The target was an MPN domain-containing protein from Cyanophyceae.

Target sequence: MIQLTTSHLQIIYNHAEGAYPEECCGILLGIASGSNKECVTVITTKNVWNTEEEPTIFTNQEGSRNSRYTISPRDLMVAQKQAREESLNIIGIFHSHVDNLAVPSEFDREYAWHSYSYIIVSVYDGKSRDIRSWCLDEKYGFQEEVVQY

Starting minibinder sequence: DEEEEENAKNRRKMIKIILKLLKKVRKLGGGDEDAIDFLQNHLAAYLSPDYYITEKQVKRHERFFKALEEYVEEEKKKQ

Predicted complex (target, then binder):
């Protein structure tokens, strides 16, 4: 279970809708105790998929920012610093799916970090329709996580 | 079995990659606590024998670790 506030949701929705028709992304800071997570801070980030900001990433992969996302090492390190300063942890990532369900793709699974929550916002025609959260289980499968707010 | 051997191989590879990068980041000096914390957090996950790790996951995370290495080197040059 991951606990969010209405304010957190508004930040996520605004970022997802503002990026449409591209996927948005961002970082969640908070506290984790076993499988229960409390989100304290939502950090919006730039989707740098297939840009020069990650020069060691090969750009021959299929897909545009309309169906792919990447968070830069800079943004992750800035978030890691903020987490330390606030006595929090990085507990998850959020991103949006453009005109698609809030269900993780095979690509999402391949990039996922263990222990992180993966919040997906479904955005159709520039409007948020659904929000779900997912975690990798021990067998490398995504299991849906309850979102409380 | 074959799945367990693949998982163990991938786990050892990820641990080796992370430890090598930790050594490099520490040698660069200058208080790269953020990169060290990030790497230590993910190392802890790979040290658990319960997590299954795929070859594709290794390749994708290795790409990120290379990008992180370049980022840390560039930040050091700005000092």
């Amino acid at each position: 279970m991951i606990q969010l506030t209405t304010s957190h949701l508004q930040i996520i929705y605004n970022h997802a809708e503002g990026a449409y028709p591209e996927e948005c992304c961002g970082i969640l800071l908070g506290i984790a105790s076993g499988s229960n997570k409390e989100c304290v801070t939502v950090i919006t980030t730039k989707n740098v998929w297939n840009t020069e900001e990650e020069p060691t990433i090969f750009t021959n992969q299929e897909g545009s920012r309309n169906s792919r996302y990447t968070i830069s090492p800079r943004d992750l390190m800035v978030a890691q610093k903020q987490a330390r300063e606030e006595s929090l942890n990085i507990i998850g990532i959020f991103h949006s799916h453009v005109d698609n369900l809030a269900v993780p793709s095979e690509f999402d699974r391949e990039y996922a970090w263990h222990s992180y929550s993966y919040i997906i916002v479904s955005v159709y025609d520039g409007k948020s329709r659904d929000i779900r959260s997912w975690c990798l289980d021990e067998k490398y499968g995504f299991q849906e996580e309850v979102v409380q707010y | 079995d074959e799945e367990e051997e693949e998982n163990a191989k991938n786990r050892r590879k990820m641990i080796k990659i992370i430890l090598k990068l930790l050594k490099k980041v520490r040698k660069l000096g200058g208080g790269d606590e953020d990169a060290i914390d990030f790497l230590q957090n993910h190392l802890a996950a790979y040290l658990s024998p319960d997590y299954y790790i795929t070859e594709k996951q290794v390749k994708r995370h290795e790409r990120f670790f290379k990008a992180l290495e370049e980022y840390v080197e560039e930040e050091k040059k700005k000092q």

All structures and effects on binding were computed with a model, not measured.

The first variant carried the binder mutations H61L and R63T, both in helix 3. His61 had packed against target Trp113 and hydrogen-bonded to the backbone of Tyr111 and Ala112, while Arg63 only grazed the target. The pair was expected to lower affinity sharply. Leu61 still met Trp113, and Thr63 settled against target Ile57 and Phe58, but leucine's side chain cannot hydrogen-bond, which was probably the greater cost.

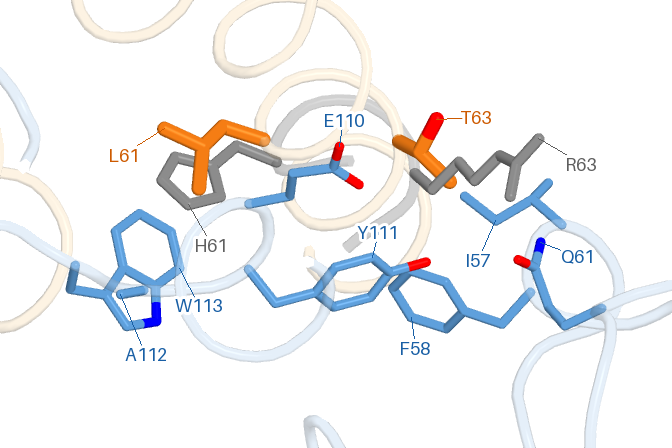
R63T and H61L near target Phe58, Tyr111, Ala112 and Trp113, with old side chains gray, new ones orange and target residues blue. The close-ups each come from a single predicted structure, whose polar contacts are dashed; a bond that most other predictions lack is treated as absent in the text.

D50K, Y51H and Y52G altered the binder loop before helix 3. Asp50 had sat near the like-charged target Glu138, and the tyrosines covered target His114 and Glu138 through Tyr140. The predicted verdict was an equivalent binder, so the starting design remained the incumbent. Lys50 met Glu138, His51 hydrogen-bonded to His114, and Gly52 bonded to both through its backbone. Either the tyrosines mattered little or the new contacts compensated.

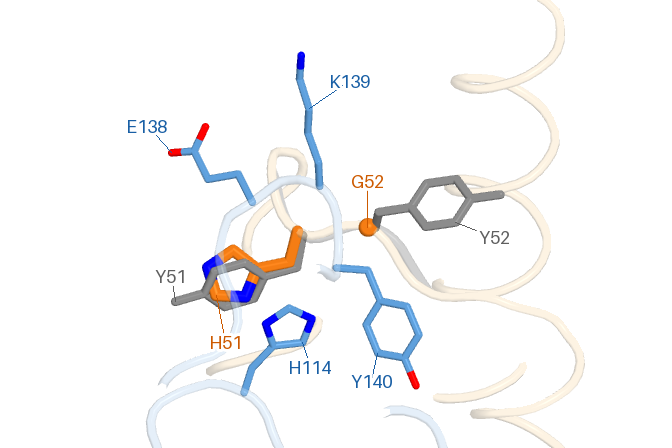
Y52G and Y51H beside target His114, Glu138, Lys139 and Tyr140.

Next came A45V in helix 2 and K56F in helix 3. Ala45 had brushed target His114, and Lys56 formed a salt bridge with target Glu110. In the model, these mutations seemed unfavorable to binding. Val45 packed against His114 and Phe56 against Glu110, but the salt bridge was gone, as was binder His61's bond to the target Tyr111 backbone. A phenyl ring was presumably a poor partner for a carboxylate.

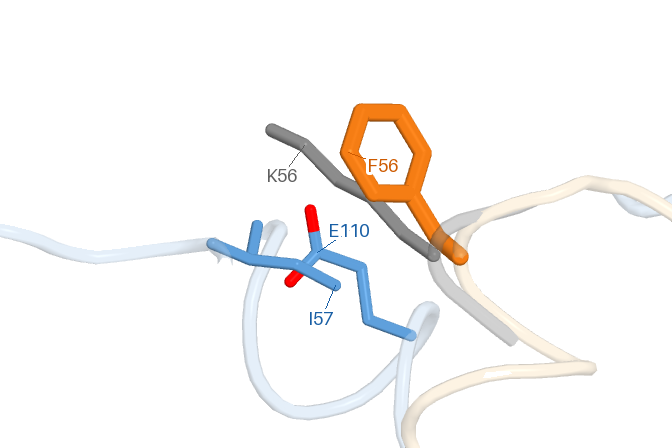
K56F with target Ile57 and Glu110.

A35L and Y71W enlarged two binder residues facing target Met77. Ala35 had scarcely reached it, whereas Tyr71 lay across Pro73, Arg74 and Met77. Predicted binding was far worse than the incumbent's. Leu35 now touched Met77 and Trp71 kept the tyrosine's partners, but binder His42 lost target Tyr116, and binder Asp37 lost target Gln80. The added bulk may have levered helix 2 out of position.

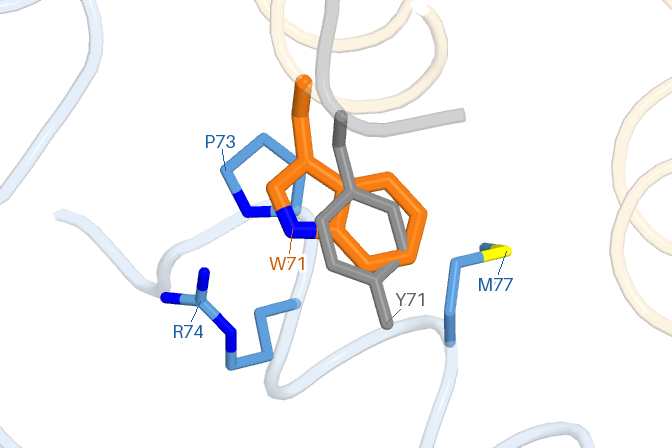
Y71W against target Pro73, Arg74 and Met77.

Y51N in the loop was paired with F64Q in helix 3. Tyr51 had rested on target His114 and Glu138, and Phe64 on target Pro73, Leu76 and Trp113. The pair was expected to raise affinity, and this variant became the incumbent. Asn51 stayed on His114, and Gln64 lay against target Tyr111 and Trp113. Binder Phe38 picked up Leu76, and binder Gln57 bonded to the target Arg109 backbone. Removing the rings perhaps let the helices seat better, though neither mutation could be credited alone.

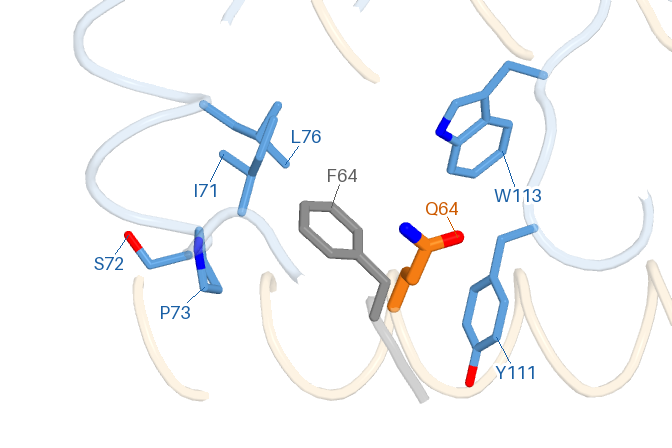
F64Q among target Pro73, Leu76, Tyr111 and Trp113.

On that background came T54Y, H61Y and Q64M. Thr54, in the loop, had touched target Tyr140. His61 bonded to the target Ala112 backbone and shared Trp113 with Gln64, which also met Tyr111. The computed verdict was a severely impaired binder. Tyr54 gained a bond to the target Lys139 backbone, but Tyr61 and Met64 retained only Trp113, and binder Gln57 lost its backbone partner. Helix 3 had apparently given up polar anchoring that packing could not replace.

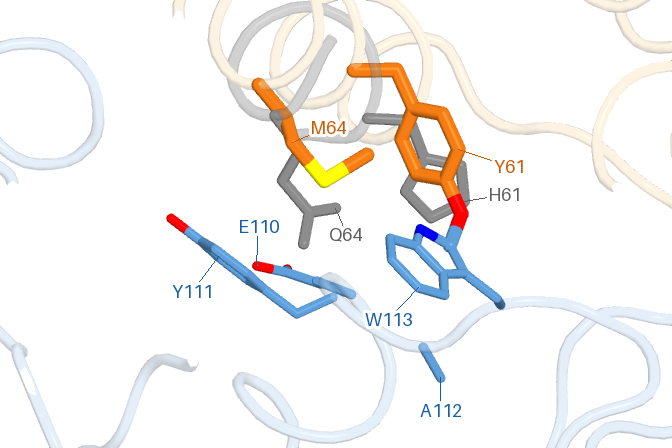
H61Y and Q64M near target Tyr111, Ala112 and Trp113.

D34P and Y46Q both fell in helix 2. Asp34 had lain against target Gln80 and Lys81 and paired with Arg84, while Tyr46 just skimmed target Trp113. Modelled in the incumbent, the mutations seemed strongly unfavorable to binding. Pro34 kept the packing and added target Met77, and Gln46 made no lasting contact. Arg84 lost its salt bridges to binder positions 33 and 34, a plausible cause, and proline may also have strained the helix.

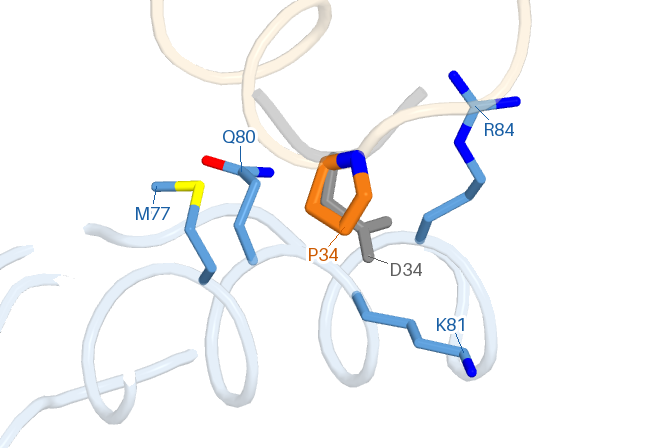
D34P with target Met77, Gln80, Lys81 and Arg84.

Another variant combined Y52Q and R60E. Tyr52 had covered target Glu138 and Tyr140, with a backbone bond to His114. Arg60, in helix 3, lay on target Tyr111 and formed a salt bridge with Glu110. Computed binding fell below the incumbent's. Gln52 shifted to target Lys139 and the Glu138 backbone, while Glu60 kept the packing without the salt bridge. Setting one carboxylate beside another probably contributed.

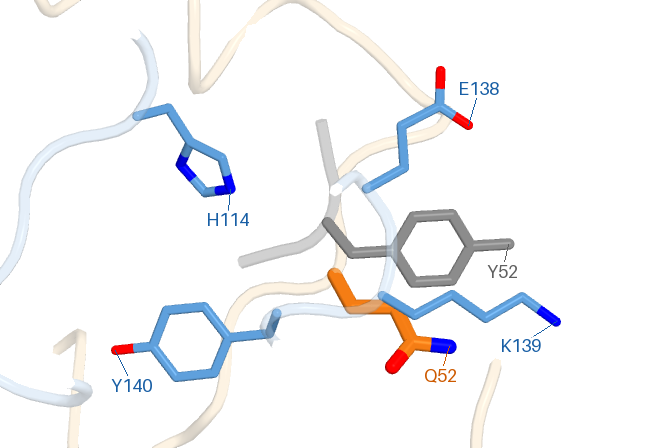
Y52Q beside target His114, Glu138, Lys139 and Tyr140.

Y52D and R60L replaced the same two residues, the ring on target Tyr140 and the charge partner of target Glu110. They were expected to lower affinity greatly. Asp52 bonded through its backbone to target His114 and Glu138 but left Tyr140, and Leu60 touched only target Tyr111. Binder His61 also lost its backbone partner. That loss, the missing salt bridge and an extra acid near Glu138 could all have counted.

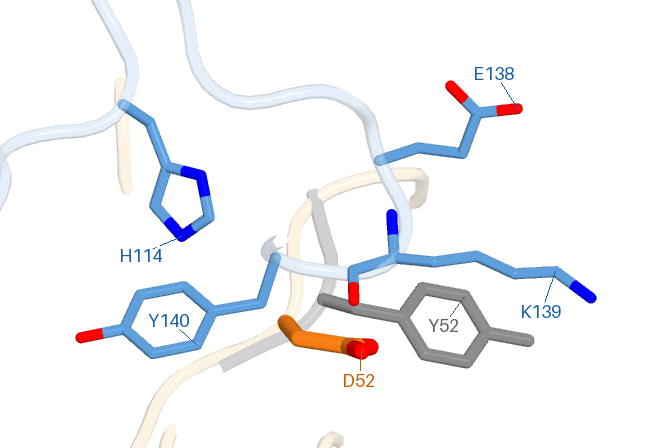
Y52D with target His114 and Glu138 through Tyr140.

D37G and R60H changed one residue in each of helices 2 and 3. Asp37 had touched target Gln80 and paired with Arg84, as Arg60 did with target Glu110. The model's verdict was a much poorer binder. It could not be placed reliably on the target, so there were no new contacts to read. Removing two salt-bridging side chains while putting glycine in a helix may have been too much.

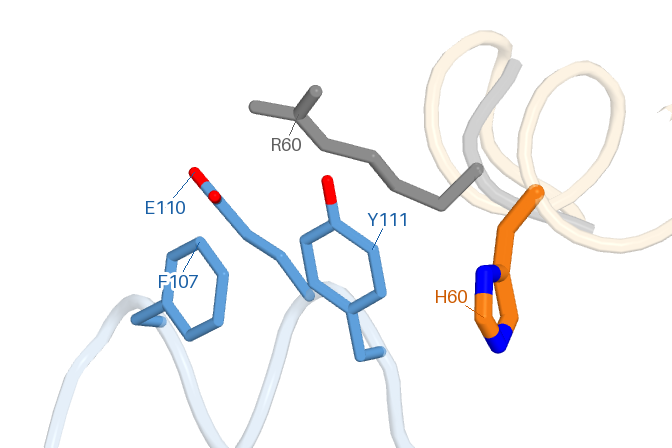
R60H near target Phe107, Glu110 and Tyr111.

N51S, T54G and Q57M followed. Asn51 had rested on target His114 and Thr54 on target Tyr140, while Gln57 touched target Glu110 and bonded to the Arg109 backbone. In the prediction, the trio seemed unfavorable to binding. Ser51 made only glancing contact, Gly54 made none that lasted, and Met57 turned to Tyr140. The shorter loop residues probably covered too little surface, and methionine could not supply the amide's hydrogen bond.

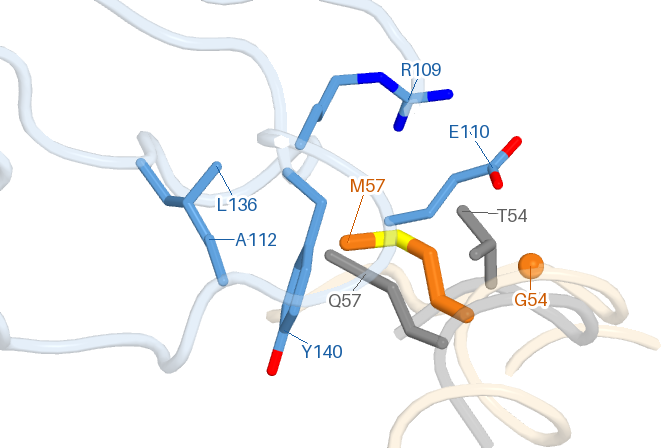
Q57M and T54G with target Arg109, Glu110 and Tyr140.

Y52P came with E70A and E74S. Tyr52 had lain on target Glu138 and Tyr140, whereas the two helix 3 glutamates had no persistent partner. Predicted binding was better than the incumbent's, and all three mutations were carried forward. Pro52 preserved that packing and the backbone bond to target His114. Binder Glu3 reached Tyr140 and binder Phe38 added target Ile90 and Trp113, although binder Asp37 lost its salt bridge. Proline may have stiffened the loop in a useful shape, but removing two negative charges could also have helped.

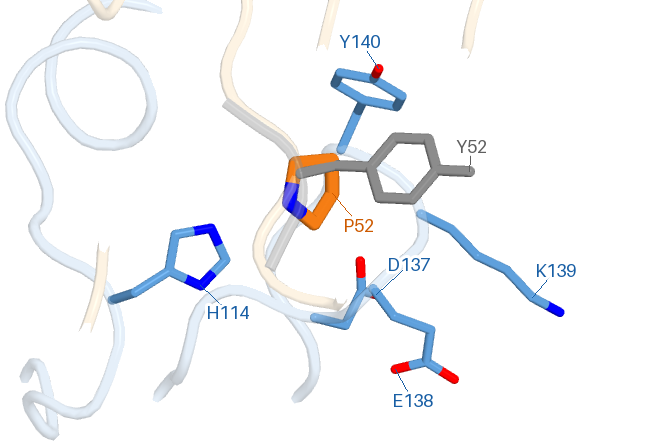
Y52P beside target His114, Glu138 and Tyr140.

D37E and R63E were then made where Asp37 touched target Gln80 and Arg63 touched target Phe58. They were expected to leave affinity about intact, and were not kept. Both glutamates held those contacts, and Glu63 added a hydrogen bond to target Tyr111. That bond perhaps only repaid the cost of taking water away from a carboxylate.

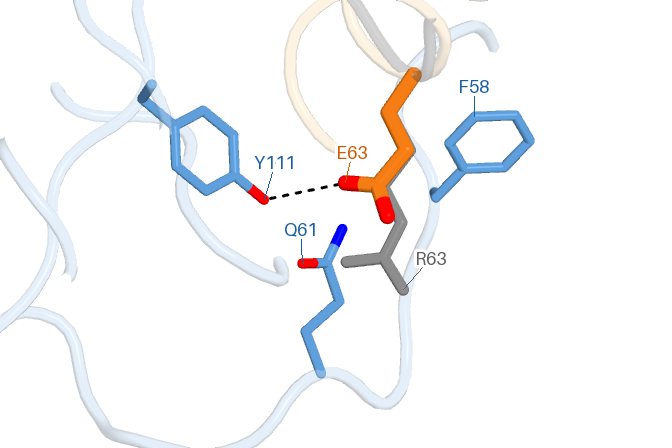
R63E with target Phe58, Gln61 and Tyr111.

F38Y, I53L and H61Q spanned helix 2, the loop and helix 3. Phe38 had nestled among target Leu76, Met77, Gln80, Ile90 and Trp113. Ile53 brushed target Tyr140, and His61 held target Tyr111, Trp113 and the Ala112 backbone. The predicted verdict was a badly impaired binder, with no dependable binding geometry. A hydroxyl may have been unwelcome in that largely hydrophobic pocket, though losing the histidine was an equally reasonable explanation.

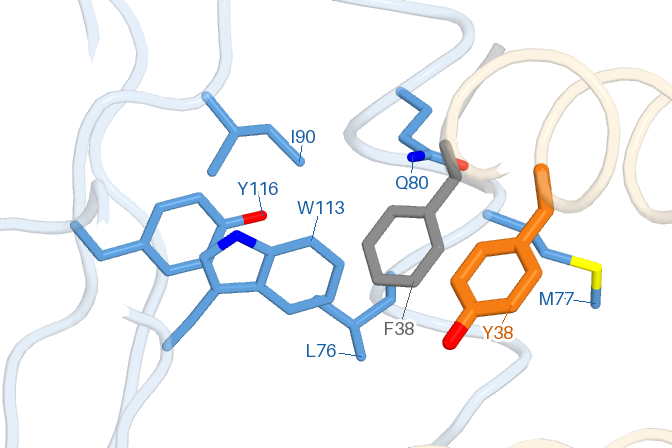
F38Y among target Leu76, Met77, Ile90 and Trp113.

R63E returned with K66A. Arg63 had leaned on target Phe58, and Lys66, also in helix 3, had no regular partner. Modelled in the incumbent, the pair seemed inconsequential for binding and was not retained. Glu63 again kept Phe58 and bonded to target Tyr111, Ala66 stayed clear, and binder Asp37 regained its salt bridge with target Arg84. Position 63 appeared to accept either charge.

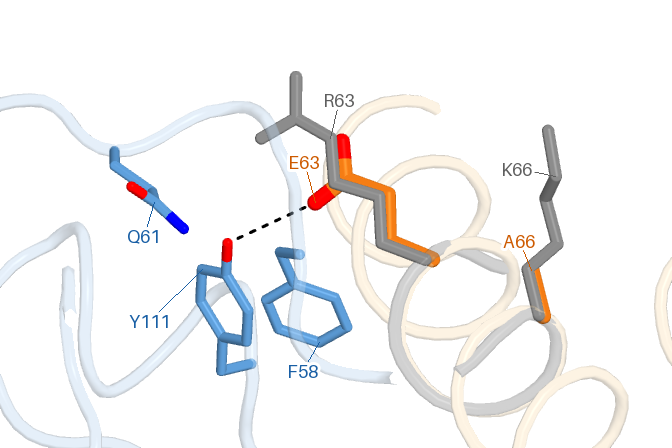
R63E and K66A, shown with target Phe58, Gln61 and Tyr111.

D37E was next joined by H42L, also in helix 2. Asp37 had touched target Gln80, while His42 packed against target Trp113 and Tyr116 and hydrogen-bonded to the latter. Computed binding was far below the incumbent's, and the binder's placement was uncertain. Because D37E had been tolerated alongside R63E, suspicion fell on Leu42, which offered neither a flat ring nor a side-chain hydrogen bond.

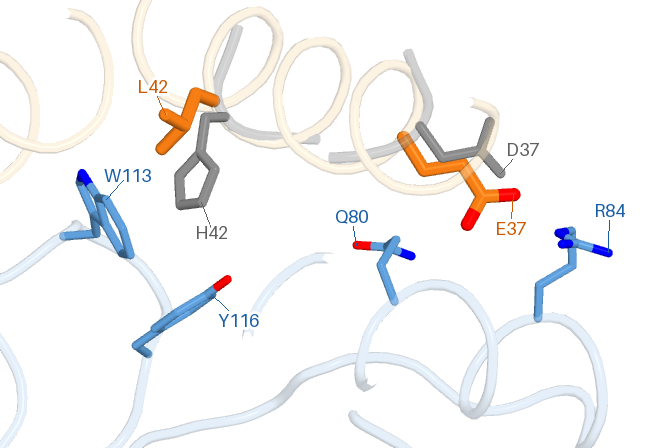
D37E and H42L laid onto the incumbent's pose, with target Gln80, Arg84, Trp113 and Tyr116.

Another variant carried F38Y, H61D and A67G. Phe38 had filled the pocket by target Leu76 and Ile90, His61 bonded to the target Ala112 backbone, and Ala67 grazed target Pro73. The mutations were expected to lower affinity steeply, and no trustworthy complex emerged. A buried hydroxyl, an acid facing the target backbone and a glycine within helix 3 were all possible liabilities that could not be separated.

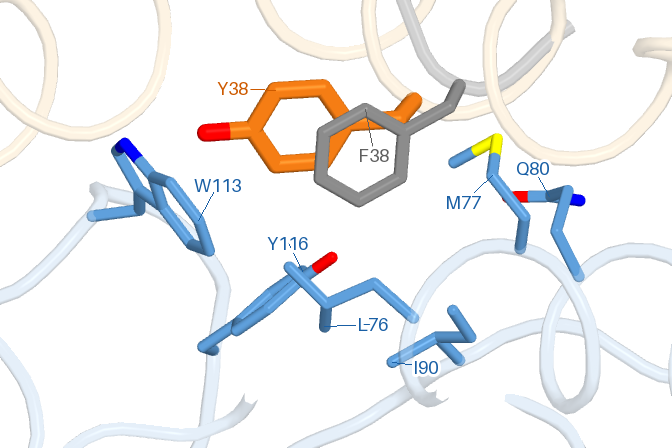
F38Y laid onto the incumbent's pose, with target Leu76, Met77, Ile90 and Trp113.

P52G, R63E and Q64F came together. Pro52 had rested on target Glu138 and Tyr140, and Arg63 on target Phe58. Gln64 lay against target Tyr111 and Trp113 and bonded to the Tyr111 backbone. The computed verdict was an impaired binder. Gly52 made only backbone bonds, and Glu63 hardly reached Tyr111. Phe64 returned to target Pro73, Leu76 and Trp113, while binder Phe38 lost target Leu76 and Ile90. The two phenylalanines may have competed for one patch, and the loop may have loosened as well.

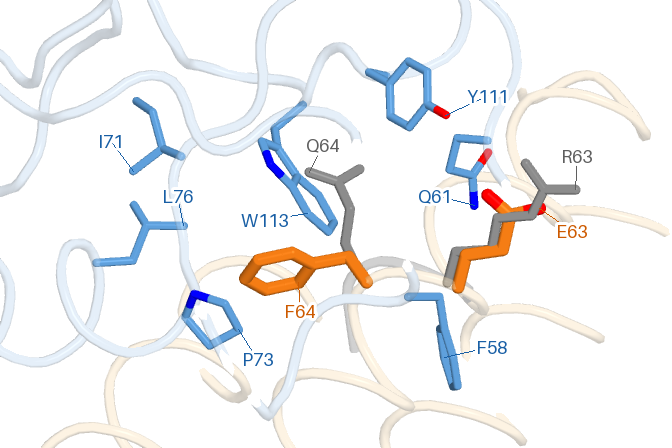
Q64F and R63E near target Phe58, Pro73, Leu76, Tyr111 and Trp113.

N7S, in helix 1, was combined with H42L. Asn7 had only skimmed target Tyr140, whereas His42 engaged target Trp113 and Tyr116. In the model, the pair seemed highly unfavorable to binding, and the binder had no well-defined position on the target. Two similar results with different companion mutations pointed to the loss of His42 as the likely cause.

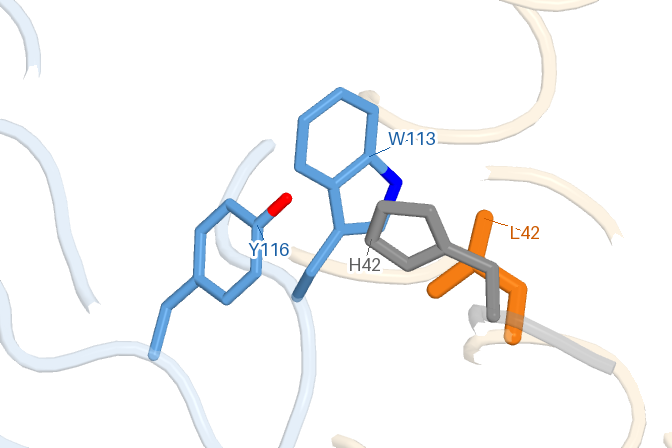
H42L laid onto the incumbent's pose, with target Trp113 and Tyr116.

The best design overall carried Y51N, Y52P, F64Q, E70A and E74S. It was predicted to bind far better than the starting design, and its interface was modelled with confidence.

Final sequence: DEEEEENAKNRRKMIKIILKLLKKVRKLGGGDEDAIDFLQNHLAAYLSPDNPITEKQVKRHERQFKALEAYVESEKKKQ

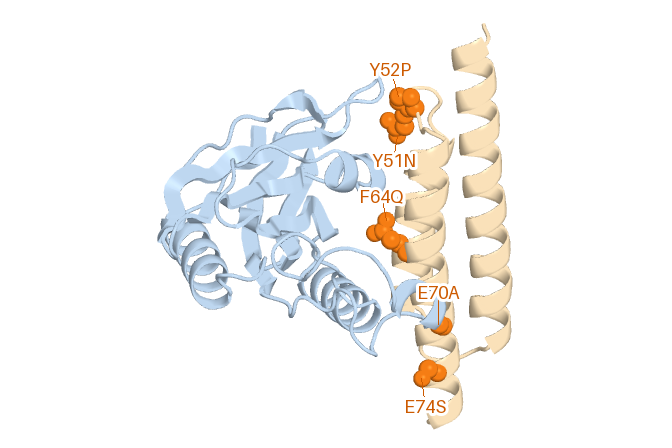
The final complex, with the target pale blue, the binder pale orange and the side chains that differ from the start as orange spheres.

The predictions favored a binder that surrounded target Trp113 with close packing and well-placed hydrogen bonds. On helix 2, that meant Phe38 in the hydrophobic pocket by target Leu76, Met77 and Ile90, and His42 bonding to target Tyr116. On helix 3, it meant His61 and Gln64, polar side chains able to reach the target backbone at Ala112 and Tyr111. Every variant that replaced binder Phe38, His42 or His61 was predicted to be far worse, although each carried other mutations too.

Around that core, the predictions favored complementary charge, with acidic binder residues at 33 and 34 facing target Arg84 and basic ones at 56 and 60 facing target Glu110. They also favored an amide at binder position 57 for the target Arg109 backbone, and a loop with Asn51, Pro52 and Thr54 lying over target His114, Glu138 and Tyr140. Binder positions 63 and 66 looked more permissive. The changes to avoid, as far as these combined mutations could show, were hydrophobic replacements for the polar anchors, an acid facing target Glu110, extra bulk against target Met77, and proline or glycine within the contacting helices.